The target is arsenite methyltransferase.

Target sequence: MFGIRKKALRAMSPGEIKEAVKAKYSRVAKEPCAPFNFPVGRDFALKVGYPEEILNTLPSSMYESFTGANNPQALAELKEGETVLDLGCGAGLDIYFYAKALGCQGRAYGLDISEDMVKKARINMEQAEIKNVEIKCGHSDRLPFTDNFFDVVASNGIYNLSPDKEAVMQEVYRVLKPGGRTVFCEIVLKEKAPKELKKNIDDWFRCIGGALSEEEFFSLMQKAGFKNIAIISKVRNARTGHPLAVCANARAYKP

Starting nanobody, numbered sequentially along the chain, as is the target: QVQLQESGGGLVQAGGSLRLSCAASAADFSYYAMGWYRQAPGKERAAAAAAQPDGRTIAADSVKGRFTISRDNAKNTVYLQMNSLKPEDTAVYYCAALFFRYGGDEYWGQGTQVTVSS

Modelled complex:
């Protein structure tokens, strides 16, 4: 740990990037009290608009590891009875809100690459008495679900952590029902990323090293087959301080 | 390049208090998340407390209510006030600085020994 030089990001394979992301976010699950170079926890959740009165009723383990890009709850426009995937569910803060909105006839699924996050999320759902949920450990670019399964796929800051965003978008498209939708909060850039953002893995963990321009992100979604692709709003990037970065709150449909 | 120097460690009886300091040689100290880790004999290094650039703090459950982290950006210094010390708090305590913006690195101090006698 001391004096060990980090491998340059451009020298890392996709598999090495995935392992580094898994390890970093497992630390967020296990040691939310550690210093991180990105925001984590309750104060950050409040900053991006999660309701304090509800957080006060939850076990601290539900929100202490929160590190999403924004609050996707209003974007989802969930209806009772729908089937929803929370892609990159972390310790389960977003999936808690989804499961409550879906009611007993609906069902929420969570997926995270970190087994420590998955374990924490399962305990959190049990403690909060949420019954209409299933949480799996897995990869976003190879989803363990069948075609046309979900009404909604939601995500909160996970695309920029993937070394293969095209594969992730293709998998999201595959598992959505025809007429289904994906909603997400993600860091995008006002223009193509400067080369200096590609230097080290720490910028990847900040969701800035893997960030795309708005146009690049739109193009990949279009290539995957999505229609009615809309940025609903853009807000100040709460995770980093990079002058090119904004948080896009977006929605797109599978025809 | 950031250098971190811990001080304030030593021998203390159970129930006592210590205040650790970590002085940082950083031009932009206010952009760093600062934290304290500890490593007890034969154990893995574990996070004890962190202070974000905006001054917000968090402590590990094992030390919550007993340890308080604070920072003084004017002095480029972070502190760990340790009260009601127990023998299990015996460890080497390390200061860490993590650049909260983009393009930065993580830095570690040399550590300071805290020994709590019964």
């Amino acid at each position: 740990m001391f004096g060990i030089r980090k491998k340059a990001l451009r020298a890392m394979s996709p598999g090495e990037i995935k392992e580094a992301v898994k390890a970093k976010y497992s630390r967020v699950a296990k040691e939310p009290c550690a210093p991180f170079n990105f925001p984590v926890g309750r104060d950050f959740a409040l900053k991006v608009g999660y309701p304090e009165e509800i957080l006060n009723t939850l076990p601290s383990s539900m929100y202490e590891s929160f590190t999403g890009a924004n609050n996707p709850q209003a974007l989802a426009e969930l209806k009772e009875g729908e089937t929803v995937l929370d892609l990159g569910c972390g310790a389960g803060l977003d999936i808690y809100f989804y499961a409550k909105a879906l009611g007993c006839q609906g069902r929420a699924y969570g997926l995270d690459i970190s087994e420590d996050m998955v374990k924490k999320a399962r305990i959190n759902m049990e403690q909060a008495e949420i019954k209409n949920v299933e949480i799996k450990c897995g990869h976003s670019d190879r989803l363990p679900f069948t075609d046309n399964f979900f009404d909604v796929v939601a995500s909160n800051g996970i695309y920029n952590l993937s070394p293969d965003k095209e594969a992730v978008m293709q998998e999201v498209y595959r598992v959505l029902k025809p007429g289904g939708r994906t909603v997400f909060c993600e860091i995008v850039l006002k223009e193509k990323a400067p080369k200096e953002l590609k230097k080290n893995i720490d910028d990847w963990f900040r969701c800035i090293g893997g960030a795309l321009s708005e146009e690049e992100f739109f193009s990949l979604m279009q290539k995957a087959g999505f229609k009615n692709i809309a940025i609903i709003s853009k807000v100040r990037n709460a995770r980093t301080g990079h002058p090119l970065a904004v948080c896009a709150n977006a929605r797109a449909y599978k025809p | 390049q950031v250098q971190l120097q811990e001080s304030g460690g030593g021998l203390v009886q159970a129930g006592g208090s210590l205040r650790l300091s970590c002085a940082a040689s950083a031009a932009d100290f206010s952009y760093y998340a600062m934290g304290w880790y500890r490593q007890a004999p034969g154990k893995e290094r574990a996070a004890a407390a962190a202070a974000q650039p905006d001054g917000r703090t968090i402590a590990a459950d094992s030390v919550k209510g007993r340890f308080t982290i604070s920072r003084d950006n004017a002095k480029n210094t972070v502190y760990l006030q340790m009260n009601s010390l127990k023998p299990e708090d015996t460890a080497v305590y390390y200061c860490a600085a993590l650049f909260f913006r983009y393009g930065g690195d993580e830095y570690w101090g040399q550590g300071t020994q805290v020994t709590v006698s019964s």

Every structure and binding outcome here is computed, and none is measured.

The first step changes the binder's leucine 98 to isoleucine and arginine 101 to tyrosine, both in CDR3. Leu98 rests on target Pro35, Phe36 and Asn37, while Arg101 hydrogen-bonds to target Arg206's backbone or through its own. Does this make a weaker binder?

Prediction: Yes, far weaker, with no reliable pose. Branching nearer the backbone or losing arginine's flexibility may distort the loop.

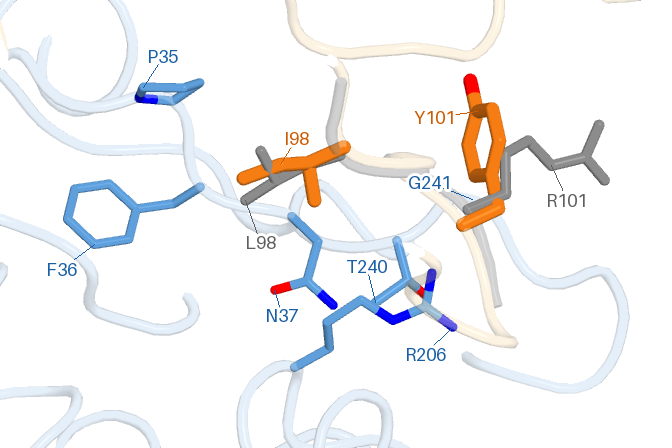
Leucine 98 to isoleucine and arginine 101 to tyrosine near target Pro35 and Arg206, with old side chains gray, new ones orange and target residues blue. Only one of the repeated predictions is pictured each time, with dashes for its possible hydrogen bonds; the text goes by what most predictions agree on, which may be fewer bonds.

Binder Tyr102 lies against target Leu197, Gly241, His242 and Pro243, and binder Gly103 makes a backbone hydrogen bond with target Asp203. Would tyrosine 102 to aspartate with glycine 103 to valine be preferred over the incumbent, the best design so far?

Prediction: No, the incumbent binds far better. The variant cannot be placed confidently, perhaps because it brings negative charge and bulk near target Asp203.

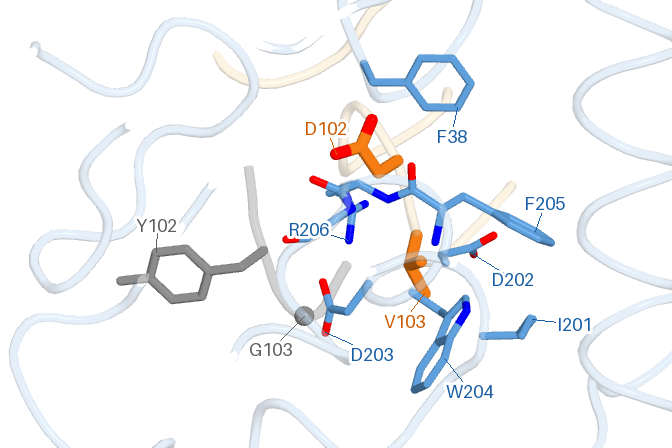
Tyrosine 102 to aspartate and glycine 103 to valine, overlaid on the earlier pose near target Asp202 and Asp203.

The next step pairs tyrosine 102 to glycine with glutamate 106 to threonine. Binder Tyr102 covers the target's His242 patch, and binder Glu106 forms a salt bridge with target Lys6. Is this an improvement?

Prediction: No, it is a step backward. Gly102 gains a backbone hydrogen bond with target Asn37, but Thr106 holds no steady contact and binder Leu98 leaves target Pro35. The rearranged loop apparently cannot make up for the lost packing and charge pairing.

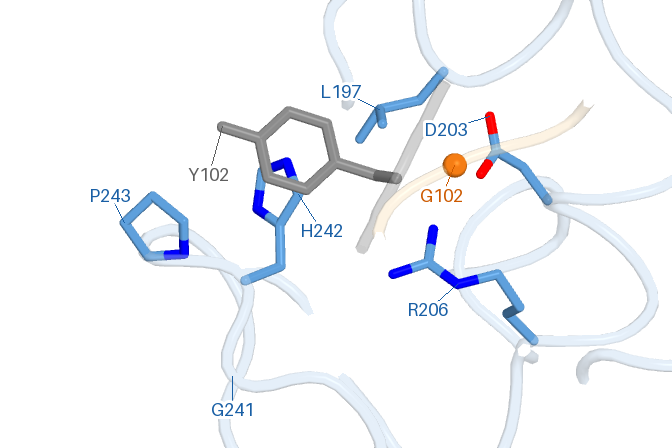
Tyrosine 102 to glycine near target Leu197, His242 and Pro243.

Binder Phe99 and Gly103 make backbone hydrogen bonds with target Arg206 and Asp203, respectively, both in a helix. Is phenylalanine 99 to glutamine with glycine 103 to tryptophan expected to enhance or reduce affinity?

Prediction: To reduce it greatly. No dependable pose emerges, and either edit could bend the backbone away from those partners.

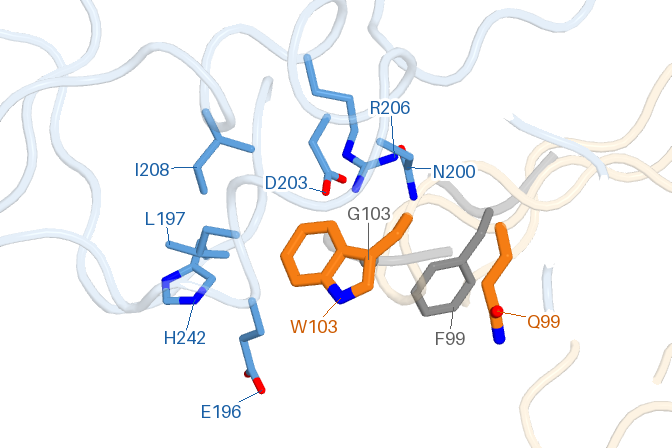
Glycine 103 to tryptophan and phenylalanine 99 to glutamine near target Asp203 and Arg206.

In CDR2, binder Ala50 touches target Pro35, while Gly103 in CDR3 bonds with target Asp203. Do alanine 50 to leucine and glycine 103 to asparagine weaken binding?

Prediction: Yes, greatly, leaving the pose uncertain. Both edits add volume where there may be little room.

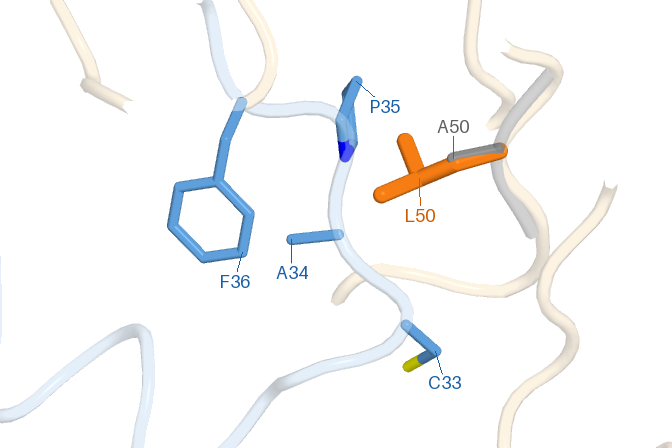
Alanine 50 to leucine, overlaid on the earlier pose near target Ala34 and Pro35.

Binder Phe100 nestles against target Asn37, Phe38 and Pro39, and binder Asp105 sits near the like-charged target Asp202. Would phenylalanine 100 to methionine with aspartate 105 to lysine be preferred?

Prediction: No, the incumbent binds far better, and the variant finds no convincing pose. Lysine should suit an acidic neighbor, so the lost ring is the likelier cause, though the edits are not separated.

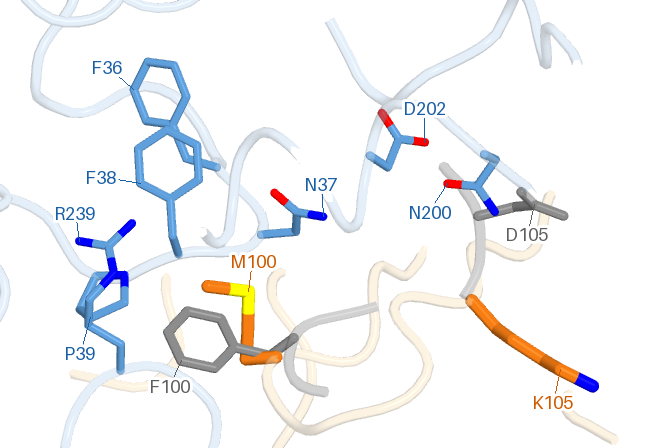
Phenylalanine 100 to methionine and aspartate 105 to lysine near target Phe38, Pro39 and Asp202.

Binder Arg56, in CDR2, leans on Asp43 in a target helix. Is arginine 56 to histidine an improvement?

Prediction: Yes, an improvement, and it becomes the incumbent. His56 keeps the packing and adds a hydrogen bond to target Asp43, although binder Trp108 loses touch with target Met1. The compact ring may present its donor better than the long arginine does.

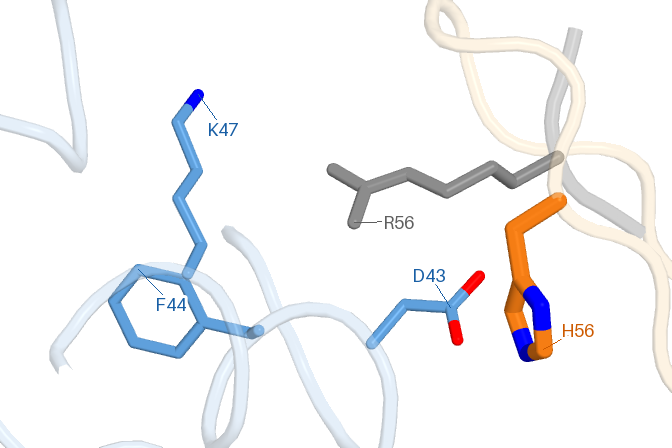
Arginine 56 to histidine near target Asp43, Phe44 and Lys47.

Binder Tyr102 now rests on target Leu197, His242 and Pro243. Should tyrosine 102 to glutamine enhance or reduce affinity?

Prediction: It is expected to reduce it. Gln102 only grazes target Asp203 and Arg206, and the loop's hydrogen bonds reshuffle, with binder Arg101 releasing the backbone of target Thr240. Tyrosine's broad ring probably anchors the loop on this patch.

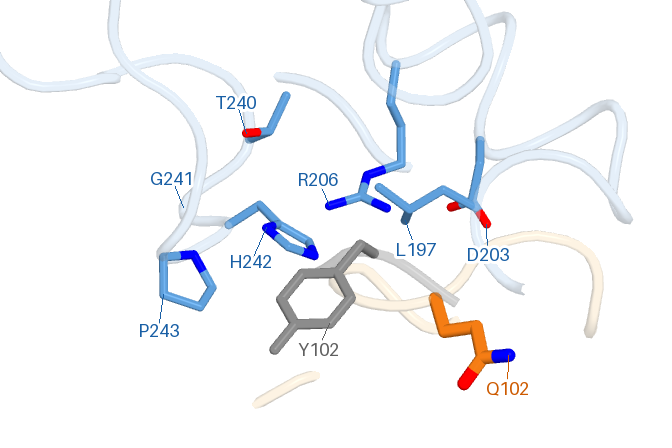
Tyrosine 102 to glutamine near target Leu197, His242 and Pro243.

Binder Phe99 and Arg101 both make backbone hydrogen bonds with target Arg206, and Arg101 also reaches the backbone of target Thr240. Do phenylalanine 99 to glutamine and arginine 101 to tryptophan make a weaker binder?

Prediction: Yes, much weaker, with no trustworthy pose. Tryptophan probably cannot copy arginine's reach, and the ring at 99 is gone too.

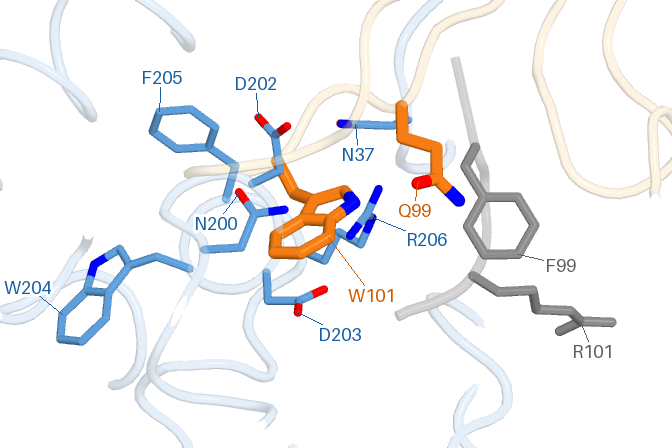
Arginine 101 to tryptophan and phenylalanine 99 to glutamine, overlaid on the earlier pose near target Asp203 and Arg206.

Binder Phe99 meets the target through its backbone hydrogen bond with Arg206. Would phenylalanine 99 to leucine alone be preferred?

Prediction: No, the incumbent binds far better, and the variant has no settled pose. A backbone contact does not explain this; the ring may support the loop's shape.

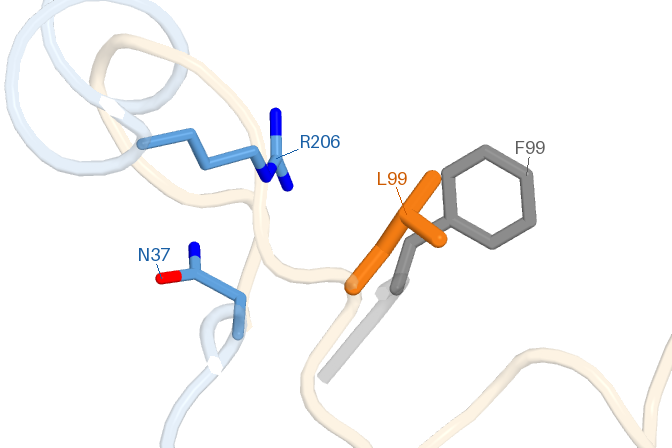
Phenylalanine 99 to leucine, overlaid on the earlier pose near target Asn37 and Arg206.

In CDR2, binder Gln52 brushes target Phe36 and Val40, while binder His56 packs against and hydrogen-bonds to target Asp43. Is glutamine 52 to glycine with histidine 56 to serine an improvement?

Prediction: No, it is a large step backward, without a credible pose. Serine may be too short to reach target Asp43, and glycine may loosen the loop.

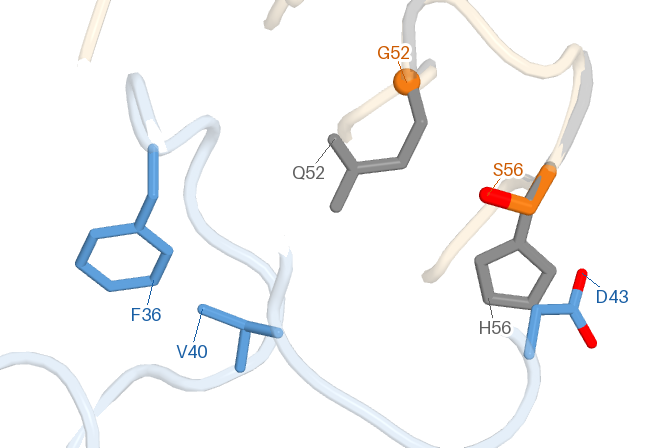
Histidine 56 to serine and glutamine 52 to glycine, overlaid on the earlier pose near target Val40 and Asp43.

Binder Phe100 lies along the target loop from Phe36 to Pro39. Is phenylalanine 100 to glycine expected to enhance or reduce affinity?

Prediction: To reduce it sharply, with no reliable placement. Removing the ring likely empties a central packing site, consistent with the earlier methionine result.

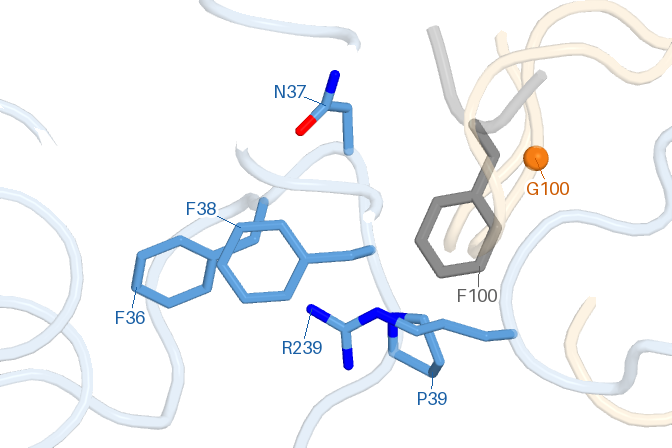
Phenylalanine 100 to glycine near target Phe36, Asn37, Phe38 and Pro39.

Binder Ile58, in CDR2, touches target Cys33, and binder Phe99 has its backbone bond with target Arg206. Do isoleucine 58 to valine and phenylalanine 99 to tyrosine weaken binding?

Prediction: Not weaker; stronger, in fact, and both edits carry forward. Both contacts persist, while binder Gln52 gains a hydrogen bond to the backbone of target Val40 and binder Arg101 loses its bond to target Thr240. Tyrosine preserves the ring, but the contacts do not reveal which edit helps.

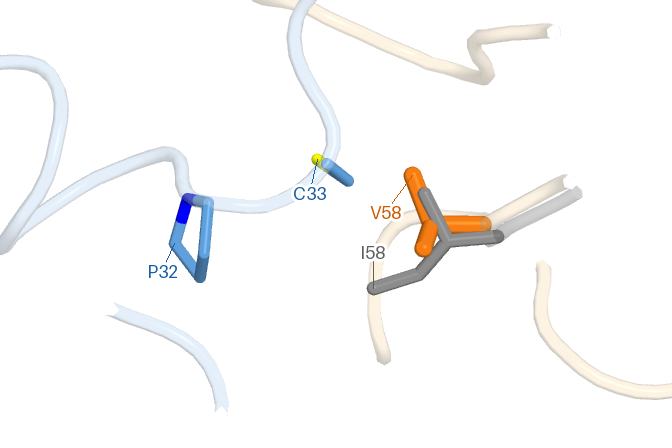
Isoleucine 58 to valine near target Pro32 and Cys33.

Binder Gly103 still makes its backbone hydrogen bond with target Asp203. Would glycine 103 to isoleucine be preferred?

Prediction: No, the incumbent binds far better, and the variant's pose is unresolved. Together with the valine, tryptophan and asparagine variants, this suggests a tight space or a backbone turn that suits glycine.

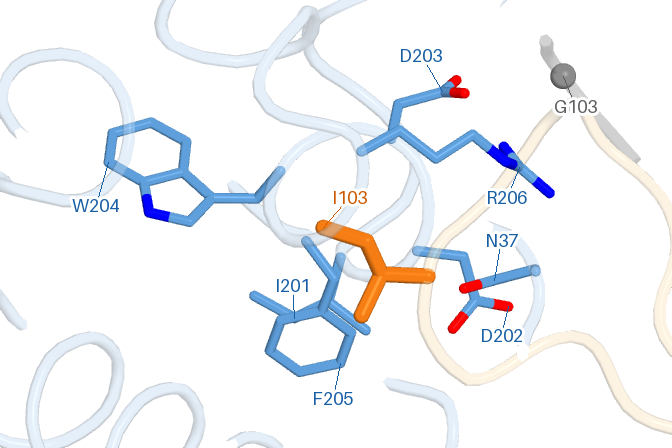
Glycine 103 to isoleucine, overlaid on the earlier pose near target Asp202, Asp203 and Arg206.

Binder Tyr99 has the backbone bond with target Arg206, and binder Tyr102 covers target Leu197 and Gly241 to Pro243. Is tyrosine 99 to glycine with tyrosine 102 to histidine an improvement?

Prediction: No, it is a long step backward, with no dependable pose. Losing the ring at 99 could suffice, so histidine's own effect remains unknown.

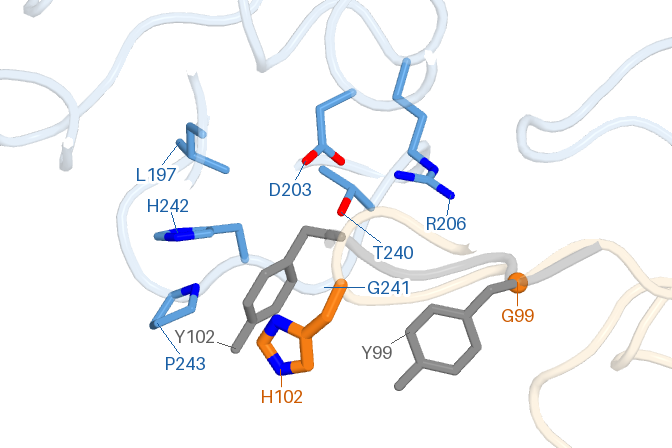
Tyrosine 102 to histidine and tyrosine 99 to glycine, overlaid on the earlier pose near target Arg206 and His242.

Binder Gln52 hydrogen-bonds to the backbone of target Val40, and binder Asp105 remains near target Asp202. Should glutamine 52 to lysine with aspartate 105 to serine enhance or reduce affinity?

Prediction: It is expected to enhance it, giving a new incumbent. Lys52 keeps the Val40 bond and adds a salt bridge with target Asp43, while Ser105 only skims target Lys6 and Asp202. Added attraction and relieved repulsion may both contribute.

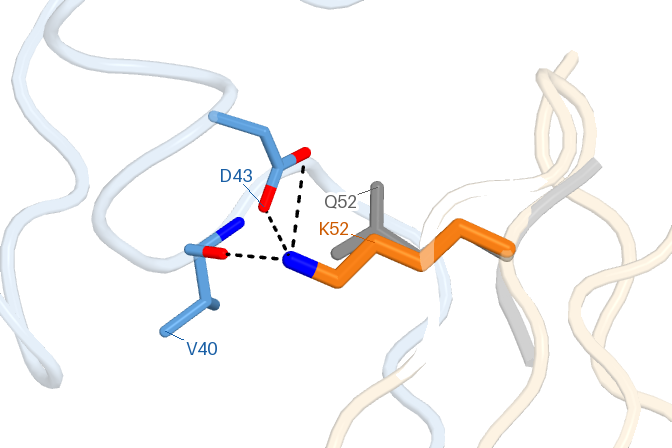
Glutamine 52 to lysine near target Val40 and Asp43.

Binder His56 now rests on target Asp43, and binder Tyr99 keeps the backbone bond with target Arg206. Do histidine 56 to arginine and tyrosine 99 to phenylalanine, both reversions, make a weaker binder?

Prediction: Yes, far weaker. Yet Arg56 packs and forms a salt bridge with target Asp43, and Phe99 retains the backbone bond, so the contacts do not explain the drop. Arginine may compete with binder Lys52 for the same aspartate.

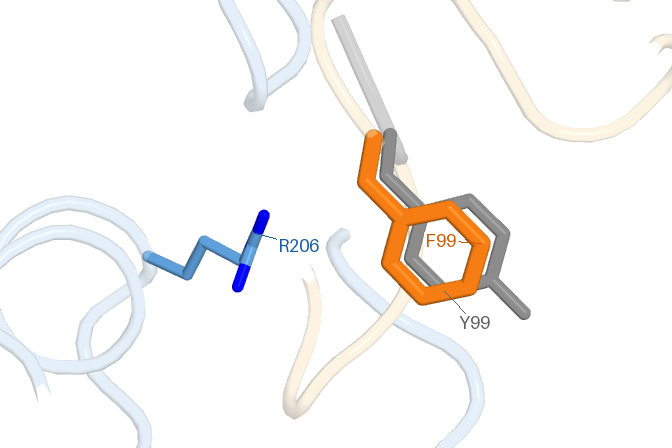
Tyrosine 99 to phenylalanine near target Arg206.

The best design carries Lys52, His56, Val58, Tyr99 and Ser105, and is predicted to bind far better than the start, with a confidently modelled interface.

Final sequence: QVQLQESGGGLVQAGGSLRLSCAASAADFSYYAMGWYRQAPGKERAAAAAAKPDGHTVAADSVKGRFTISRDNAKNTVYLQMNSLKPEDTAVYYCAALYFRYGGSEYWGQGTQVTVSS

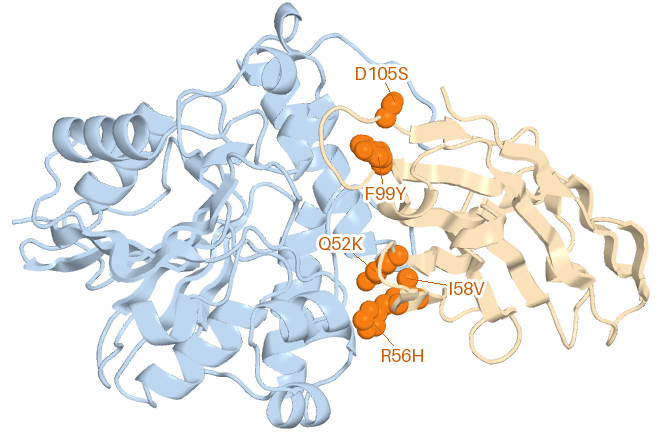
The final complex, with the target pale blue, the binder pale orange and side chains that differ from the start as orange spheres.

For this target, the predictions favor an aromatic CDR3: a ring at binder position 99, phenylalanine at 100 against target Asn37 to Pro39, and tyrosine at 102 against target Gly241 to Pro243. Glycine suits 103, where the backbone meets target Asp203. Binder Leu98, Arg101 and Ala50 look worth keeping, though they change only in paired edits. Framework Tyr37, Ala47 and Trp108 add untested contacts with target Pro35, the Glu31 loop and Phe2, respectively.

Beside target Asp43, the predictions favor histidine at binder position 56 and, as part of a pair, lysine at 52 with neutral serine at 105 near target Asp202. Valine at 58 maintains the contact with target Cys33. They disfavor stripping rings from CDR3, adding a side chain at 103, and assuming that another salt bridge must make a better design.